# A minibinder against an IraD/Gp25-like domain-containing protein

The target was an IraD/Gp25-like domain-containing protein.

Target sequence: MKGMDAKTGKALEEIDHLKQSIIDILTTPVNSRIMRRSYGSRLFELVDKPVNRDLTLEIYAATAEALGKFEMRFKLEKVKMTEVKEGKVTLDLEGLYVPSGKNIRFDGVVV

Starting binder: EAAEIRQQIGVFLNILKDLIEQGKLEKDPEDVYKVNRILARLVERYEAAGWSDPEYEEYKRQFEEVRAKYGLPQ

In silico complex, binder last:
């Protein structure tokens, strides 16, 4: 049981670390890290604005831009905004986990 | 860089296809036309930089196929 769980647990740990990296990238404002000023995303500029069609598309562009820059293990293929609350948006992300070649999903990513 | 723009092209191509599959071109086409324009500008930026690679060429082929099939403006 633990041998199979250990192998499955390693894969889950890798995906959990990937998810944490994705969340960190998307929720870190660019220019907010002294040692890594380019790191992060411009999403913080977008999430406090009134929601409309143009803002939704800008959120998608900002997400793809940031992940393409900073998370090489994950090739983003689809993004959908599923919920908007004051100052927060919830995203469903789907893409390729490059080390394994498998399609993975992260539902309910709050940014 | 090339990977950033290419990833955006792939994502927006999937968005374009999904909107059309949902019937948005007939019912409420504004998002379809906006995504078409975003893709056209991303493709223009990619080519203006002089970049080309097999993954980009496949995305471009699919984009042109969708535009031709549904009569979307260039």
């Amino acid at each position: 049981m633990k041998g199979m769980d250990a192998k499955t647990g390693k894969a889950l740990e890798e995906i959990d670390h990937l998810k944490q990296s994705i969340i960190d990238i998307l929720t870190t404002p660019v220019n907010s890290r002294i040692m890594r000023r380019s790191y992060g995303s411009r999403l913080f500029e977008l999430v406090d604005k009134p929601v409309n069609r143009d803002l939704t598309l800008e959120i998608y562009a900002a997400t793809a831009e940031a992940l393409g820059k900073f998370e090489m293990r994950f090739k983003l293929e689809k993004v959908k905004m599923t919920e908007v609350k004051e100052g927060k948006v919830t995203l469903d992300l789907e893409g390729l986990y490059v080390p394994s070649g498998k399609n993975i999903r992260f539902d309910g990513v709050v940014v | 860089e090339a990977a950033e723009i290419r990833q955006q092209i792939g994502v927006f191509l999937n968005i374009l296809k999904d909107l059309i599959e949902q019937g948005k071109l007939e019912k409420d086409p504004e998002d379809v036309y906006k995504v078409n324009r975003i893709l056209a500008r991303l493709v223009e930026r990619y080519e203006a930089a002089g970049w080309s690679d097999p993954e980009y060429e496949e995305y471009k082929r699919q984009f042109e196929e969708v535009r031709a099939k549904y009569g979307l403006p260039q």

Every structure and binding outcome here was computed, and none was measured.

## Helix 1 and the charged residues of helix 2

The first design changed the binder's glutamine 7 to phenylalanine and isoleucine 15 to methionine, which sharply lowered predicted affinity from the start. Both sat on helix 1, where Gln7 had hydrogen-bonded to the backbone of target Ala64 and Ile15 had rested on target Tyr60. Phenylalanine cannot make that bond, a plausible cost, but no reliable complex emerged.

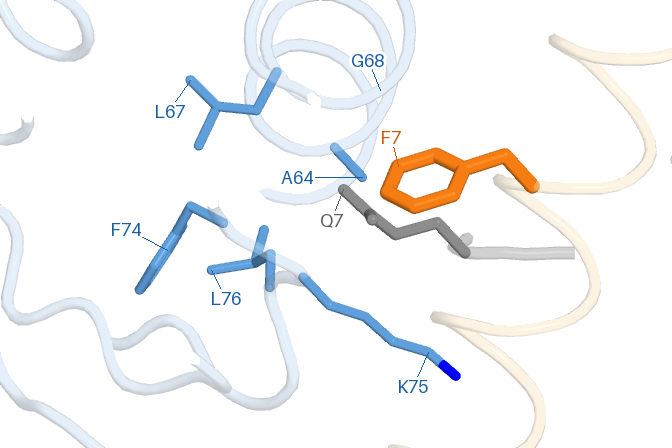
Glutamine 7 to phenylalanine, old side chain gray and new orange, with target residues including Ala64 and Leu76 in blue. The close-ups each come from a single predicted structure, whose polar contacts are dashed; the text goes by what most predictions agree on, which may be fewer bonds.

Glutamate 4 to isoleucine with valine 11 to arginine had a strongly unfavorable predicted effect. Binder Glu4 had touched target Lys69, while Val11 had nestled against target Ala64, Leu76 and Glu77. The binder could not be placed with confidence, perhaps because a long, charged arginine did not fit where valine had.

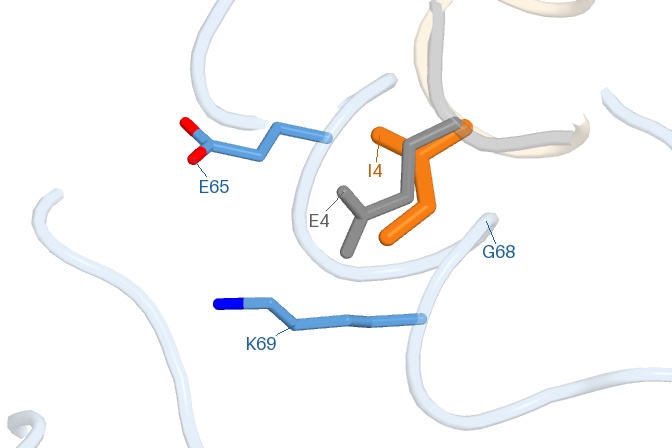
Glutamate 4 to isoleucine, overlaid on the earlier pose, near target Glu65, Gly68 and Lys69.

Glutamate 30 to lysine gave a predicted binder about equivalent to the running best. On helix 2, Glu30 had formed a salt bridge with target Arg53, which the lysine only grazed. Tolerance of a charge reversal suggested that this bridge contributed little.

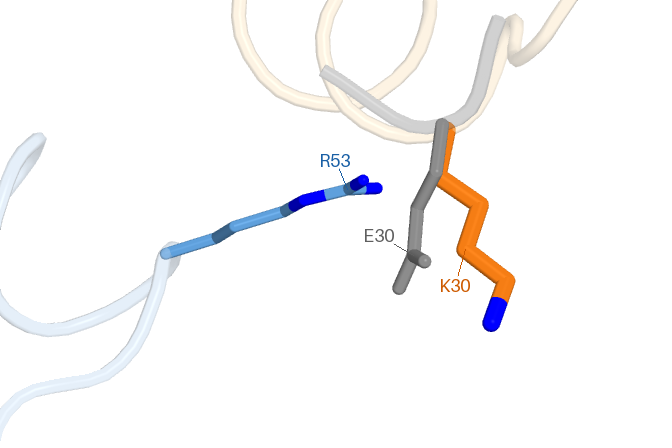
Glutamate 30 to lysine beside target Arg53.

A design with glutamate 4 to lysine and aspartate 31 to arginine was expected to fall far behind the running best. Binder Glu4 had lain against target Lys69, and Asp31 had paired with target Arg53. Both substitutions put positive charge near positive charge, so repulsion may explain why no convincing pose was found.

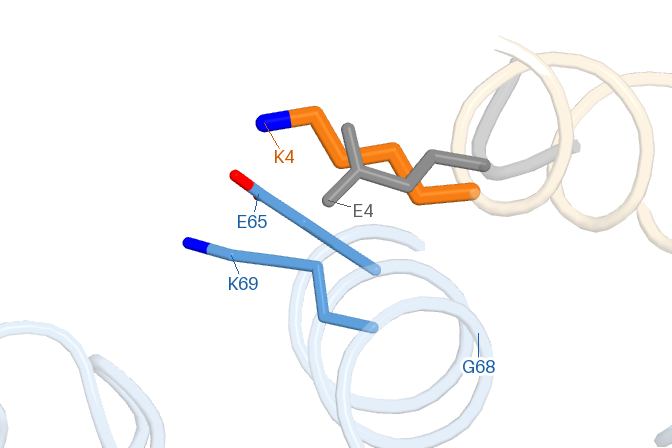
Glutamate 4 to lysine near target Glu65, Gly68 and Lys69.

Bearing glutamate 1 to aspartate and lysine 34 to arginine, the binder was predicted to bind more strongly, and it replaced the start as the running best. Asp1 only brushed target Lys69. Arg34 kept the lysine's salt bridge to target Asp54 and contact with Leu57, and also lay against target Arg53 despite their like charges. Elsewhere, binder Tyr59 gained a hydrogen bond to target Lys75 and binder Glu4 left target Lys69, so the gain had no single clear source.

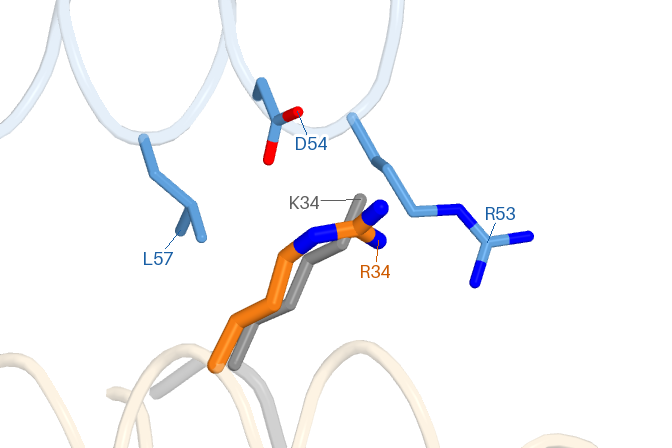
Lysine 34 to arginine with target Arg53, Asp54 and Leu57.

## Around target Leu57, Arg53 and Lys75

Predicted affinity after phenylalanine 12 to valine and tyrosine 59 to lysine stood far below that of the running best. The binder's Phe12 ring had covered target Leu57, Tyr60 and Ala61, a nonpolar patch that valine was probably too small to span. The tyrosine that had bonded to target Lys75 was also gone, and the pose became uncertain.

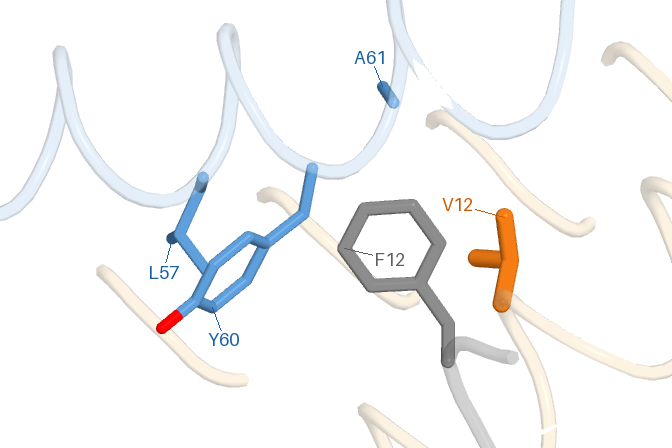
Phenylalanine 12 to valine against target Leu57, Tyr60 and Ala61.

Tyrosine 59 to phenylalanine kept computed affinity near baseline and was not retained. Removing the hydroxyl ended this helix 3 residue's hydrogen bond to target Lys75 at little apparent cost. That pointed toward position 12 in the preceding loss, although lysine at 59 could have done its own damage.

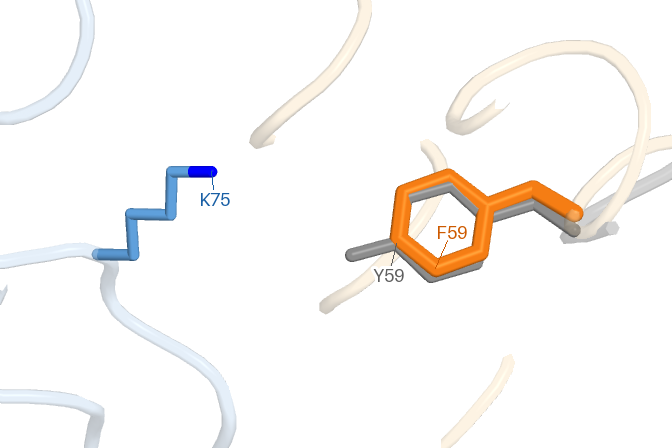
Tyrosine 59 to phenylalanine beside target Lys75.

The modelled effect of aspartate 31 to tyrosine was favorable, and this design became the running best. Binder Asp31 had formed a salt bridge with target Arg53, whereas the tyrosine lay against both Arg53 and Leu57. A ring covering the arginine and the neighboring nonpolar surface seemed worth more than the charge pair. Binder Asp18 also gained a salt bridge to target Lys78.

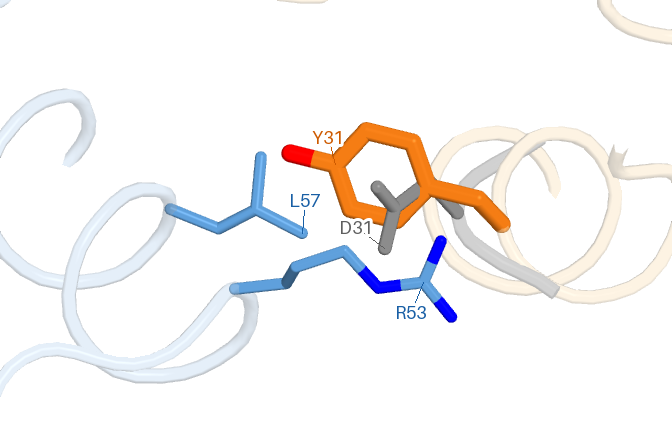
Aspartate 31 to tyrosine with target Arg53 and Leu57.

Phenylalanine 12 to asparagine made a much poorer predicted binder. A small polar amide replaced the ring that had lain across target Leu57, Tyr60 and Ala61, and no dependable pose remained. As a lone substitution, it was the clearest sign that this patch needed hydrophobic cover.

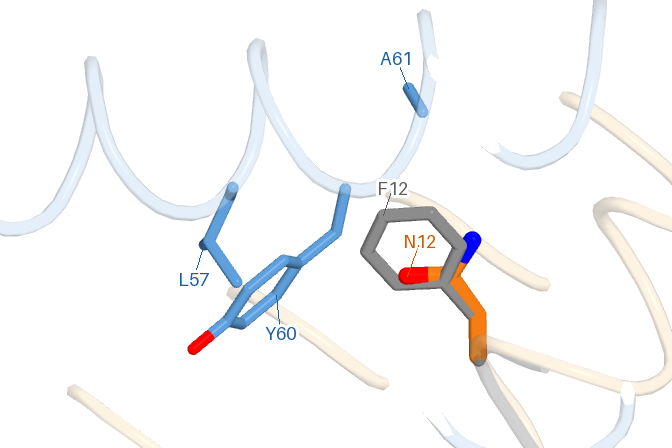
Phenylalanine 12 to asparagine, overlaid on the earlier pose, with target Leu57, Tyr60 and Ala61.

Alanine 3 to threonine with aspartate 28 to glycine came out far behind the running best in the predictions. Thr3 made fuller contact with target Gly68, but the binder's loop lost the Asp28 salt bridge to target Arg53, and binder Asp18 lost its bridge to target Lys78. Those losses, or a loop loosened by glycine, may have outweighed the added packing.

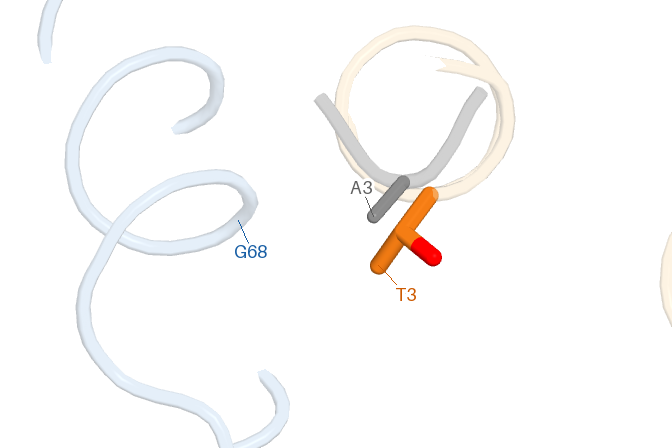
Alanine 3 to threonine beside target Gly68.

With aspartate 18 to glutamate and tyrosine 31 to alanine, the binder was predicted to bind less strongly. Glu18 kept the charge but not the bridge to target Lys78. Ala31 scarcely reached target Arg53 and no longer covered Leu57, while binder Arg34 shifted its packing from target Asp54 and Leu57 to Arg53. Either substitution could have been responsible.

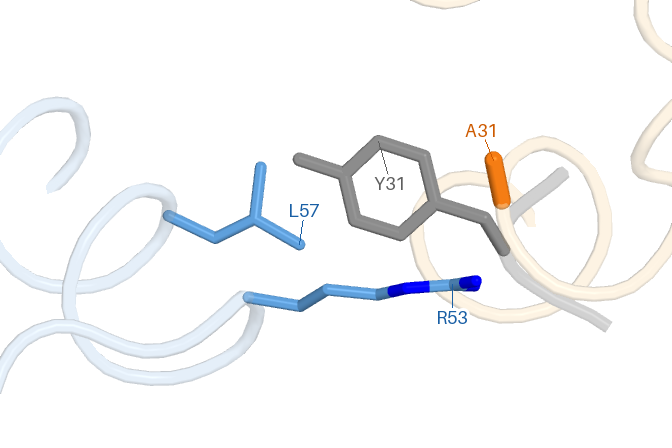
Tyrosine 31 to alanine with target Arg53 and Leu57.

After phenylalanine 12 to tyrosine and tyrosine 31 to aspartate, computed affinity lay far below the running best. Both original rings had contacted target Leu57, and the variant had no trustworthy pose. Because Asp31 undid an earlier gain, the added hydroxyl at position 12 could not be judged separately.

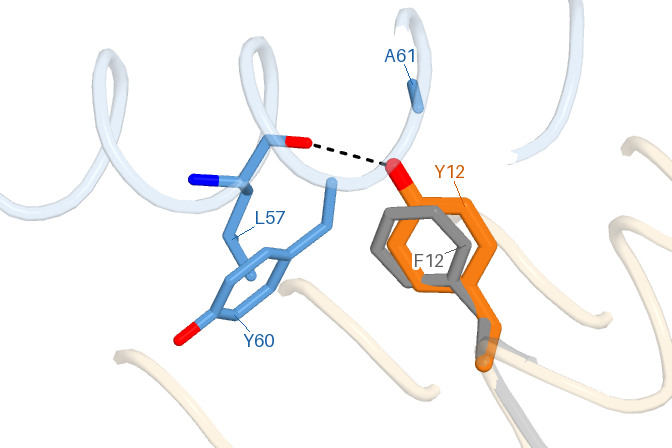
Phenylalanine 12 to tyrosine against target Leu57, Tyr60 and Ala61.

## The face of helix 1 and its flanking contacts

Glutamate 4 to tyrosine and glutamine 7 to tyrosine together greatly lowered predicted affinity. In the running best, Glu4 lay against target Glu65, and Gln7 hydrogen-bonded to the backbones of target Ala64 and Leu76. A bulky ring probably could not replace that amide. As with phenylalanine at 7, the binder's placement became uncertain, though neither design isolated the position.

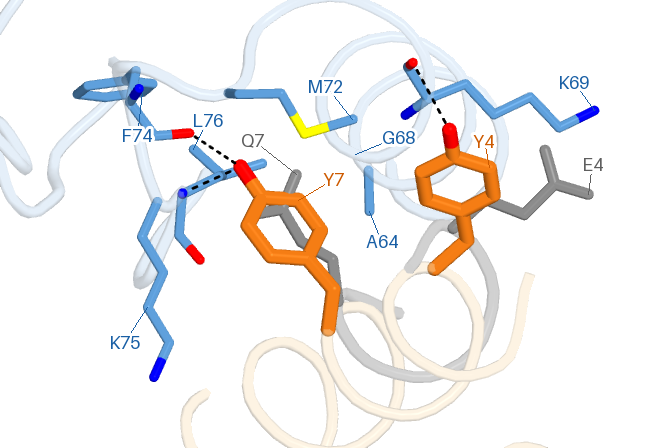
Glutamine 7 to tyrosine and glutamate 4 to tyrosine, with target residues including Ala64, Gly68, Lys69 and Leu76.

Phenylalanine 12 to tyrosine with aspartate 18 to glutamine was computed to be strongly unfavorable. Glutamine removed the charge that had paired with target Lys78, and tyrosine added a hydroxyl to the ring facing target Leu57, Tyr60 and Ala61. Neither Tyr12 design gave a reliable complex, suggesting, without proving, that the patch disfavored even this much polarity.

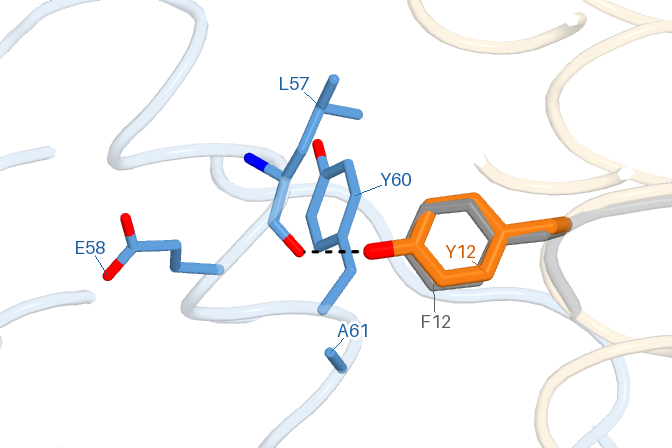
Phenylalanine 12 to tyrosine near target Leu57, Glu58, Tyr60 and Ala61.

Aspartate 1 to tyrosine with glutamate 55 to glutamine made a poorer predicted binder than the running best. Position 1 still only skimmed target Lys69. On helix 3, the Glu55 salt bridge and the Tyr59 hydrogen bond to target Lys75 both disappeared. Since the latter had seemed dispensable, the lost charge pair was the likelier cause.

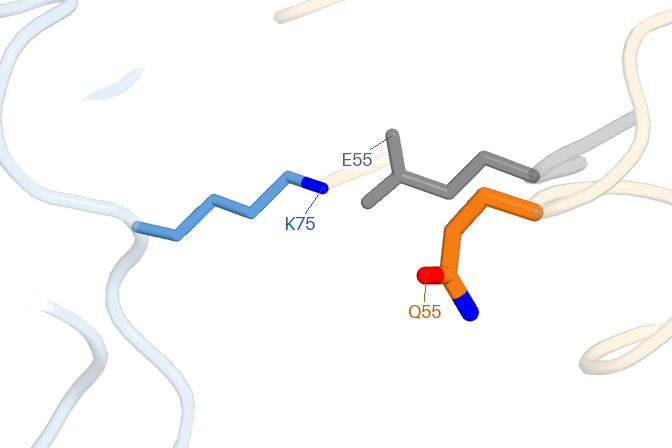
Glutamate 55 to glutamine beside target Lys75.

Alanine 3 to glutamate with tyrosine 31 to aspartate was expected to trail the running best by a wide margin. Binder Glu3 reached target Met72, and Asp31 recovered its bridge to target Arg53 but gave up the contact with Leu57. This fitted a preference for the ring at 31, although Glu3 may have added to the loss.

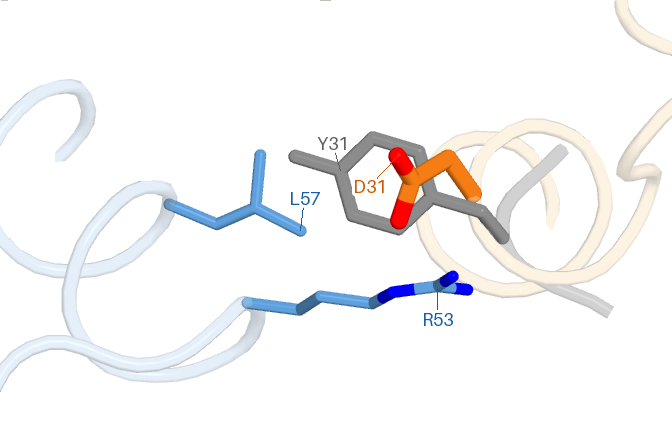
Tyrosine 31 to aspartate with target Arg53 and Leu57.

Carrying glutamine 8 to methionine and valine 11 to asparagine, the binder was predicted to bind far less strongly. Gln8 had lain along target Ala61, Ala64 and Glu65, and Val11 against target Ala64, Leu76 and Glu77. No clear pose survived. Like arginine earlier, asparagine may have been too polar for position 11, but neither was tried alone.

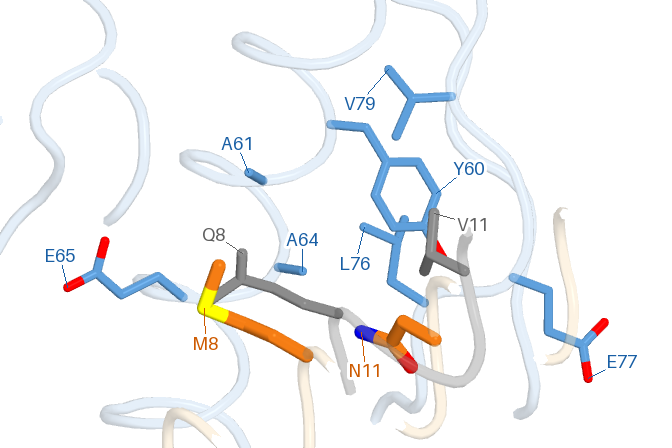
Valine 11 to asparagine and glutamine 8 to methionine, with target residues including Ala61, Ala64, Glu65, Leu76 and Glu77.

Predicted affinity after isoleucine 15 to leucine and arginine 34 to glutamate stood above that of the running best, and both substitutions were kept. Leu15 preserved the contact with target Tyr60. Glu34 still lay on target Leu57 and removed a like charge beside target Arg53, but it traded the bridge to target Asp54 for a like-charge approach. The contacts did not clearly explain the gain, and neither substitution could be credited alone.

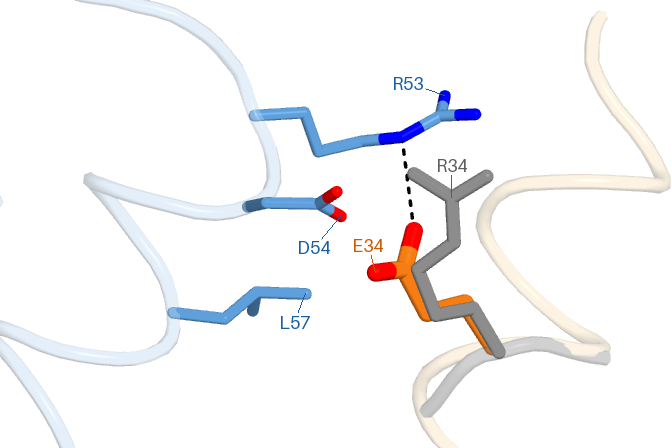
Arginine 34 to glutamate with target Arg53, Asp54 and Leu57.

## The whole interface

That design was the best overall, with a confidently modelled interface and far better predicted binding than the start. It carried Asp1, Leu15, Tyr31 and Glu34 in place of the starting residues.

Final binder: DAAEIRQQIGVFLNLLKDLIEQGKLEKDPEYVYEVNRILARLVERYEAAGWSDPEYEEYKRQFEEVRAKYGLPQ

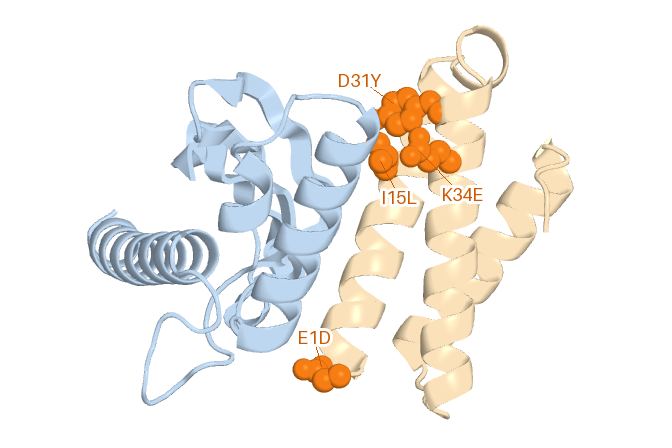
The final complex, target pale blue and binder pale orange, with side chains that differ from the start as orange spheres.

The predictions favored hydrophobic cover for the target helix bearing Leu57, Tyr60, Ala61 and Ala64. On the binder, that meant phenylalanine at 12, a compact nonpolar residue at 11, an aliphatic one at 15 and tyrosine at 31, with Val35 and Ile38 also meeting target Leu57. Single substitutions supported positions 12 and 31 most directly.

Around this core, the favored binder used the amides of Gln7 and Asn14 to bond to target backbone, and acids at 18, 28 and 55 to pair with target Lys78, Arg53 and Lys75, respectively. The charge at binder position 30 and the hydroxyl at 59 mattered little, and position 34 accepted long side chains of either charge. The designs predicted to fare worse had smaller or more polar residues at 12, polar ones at 11, rings at 7, no ring at 31 once tyrosine was in place, or replacements of those three acids, though most of these changes were seen only in pairs.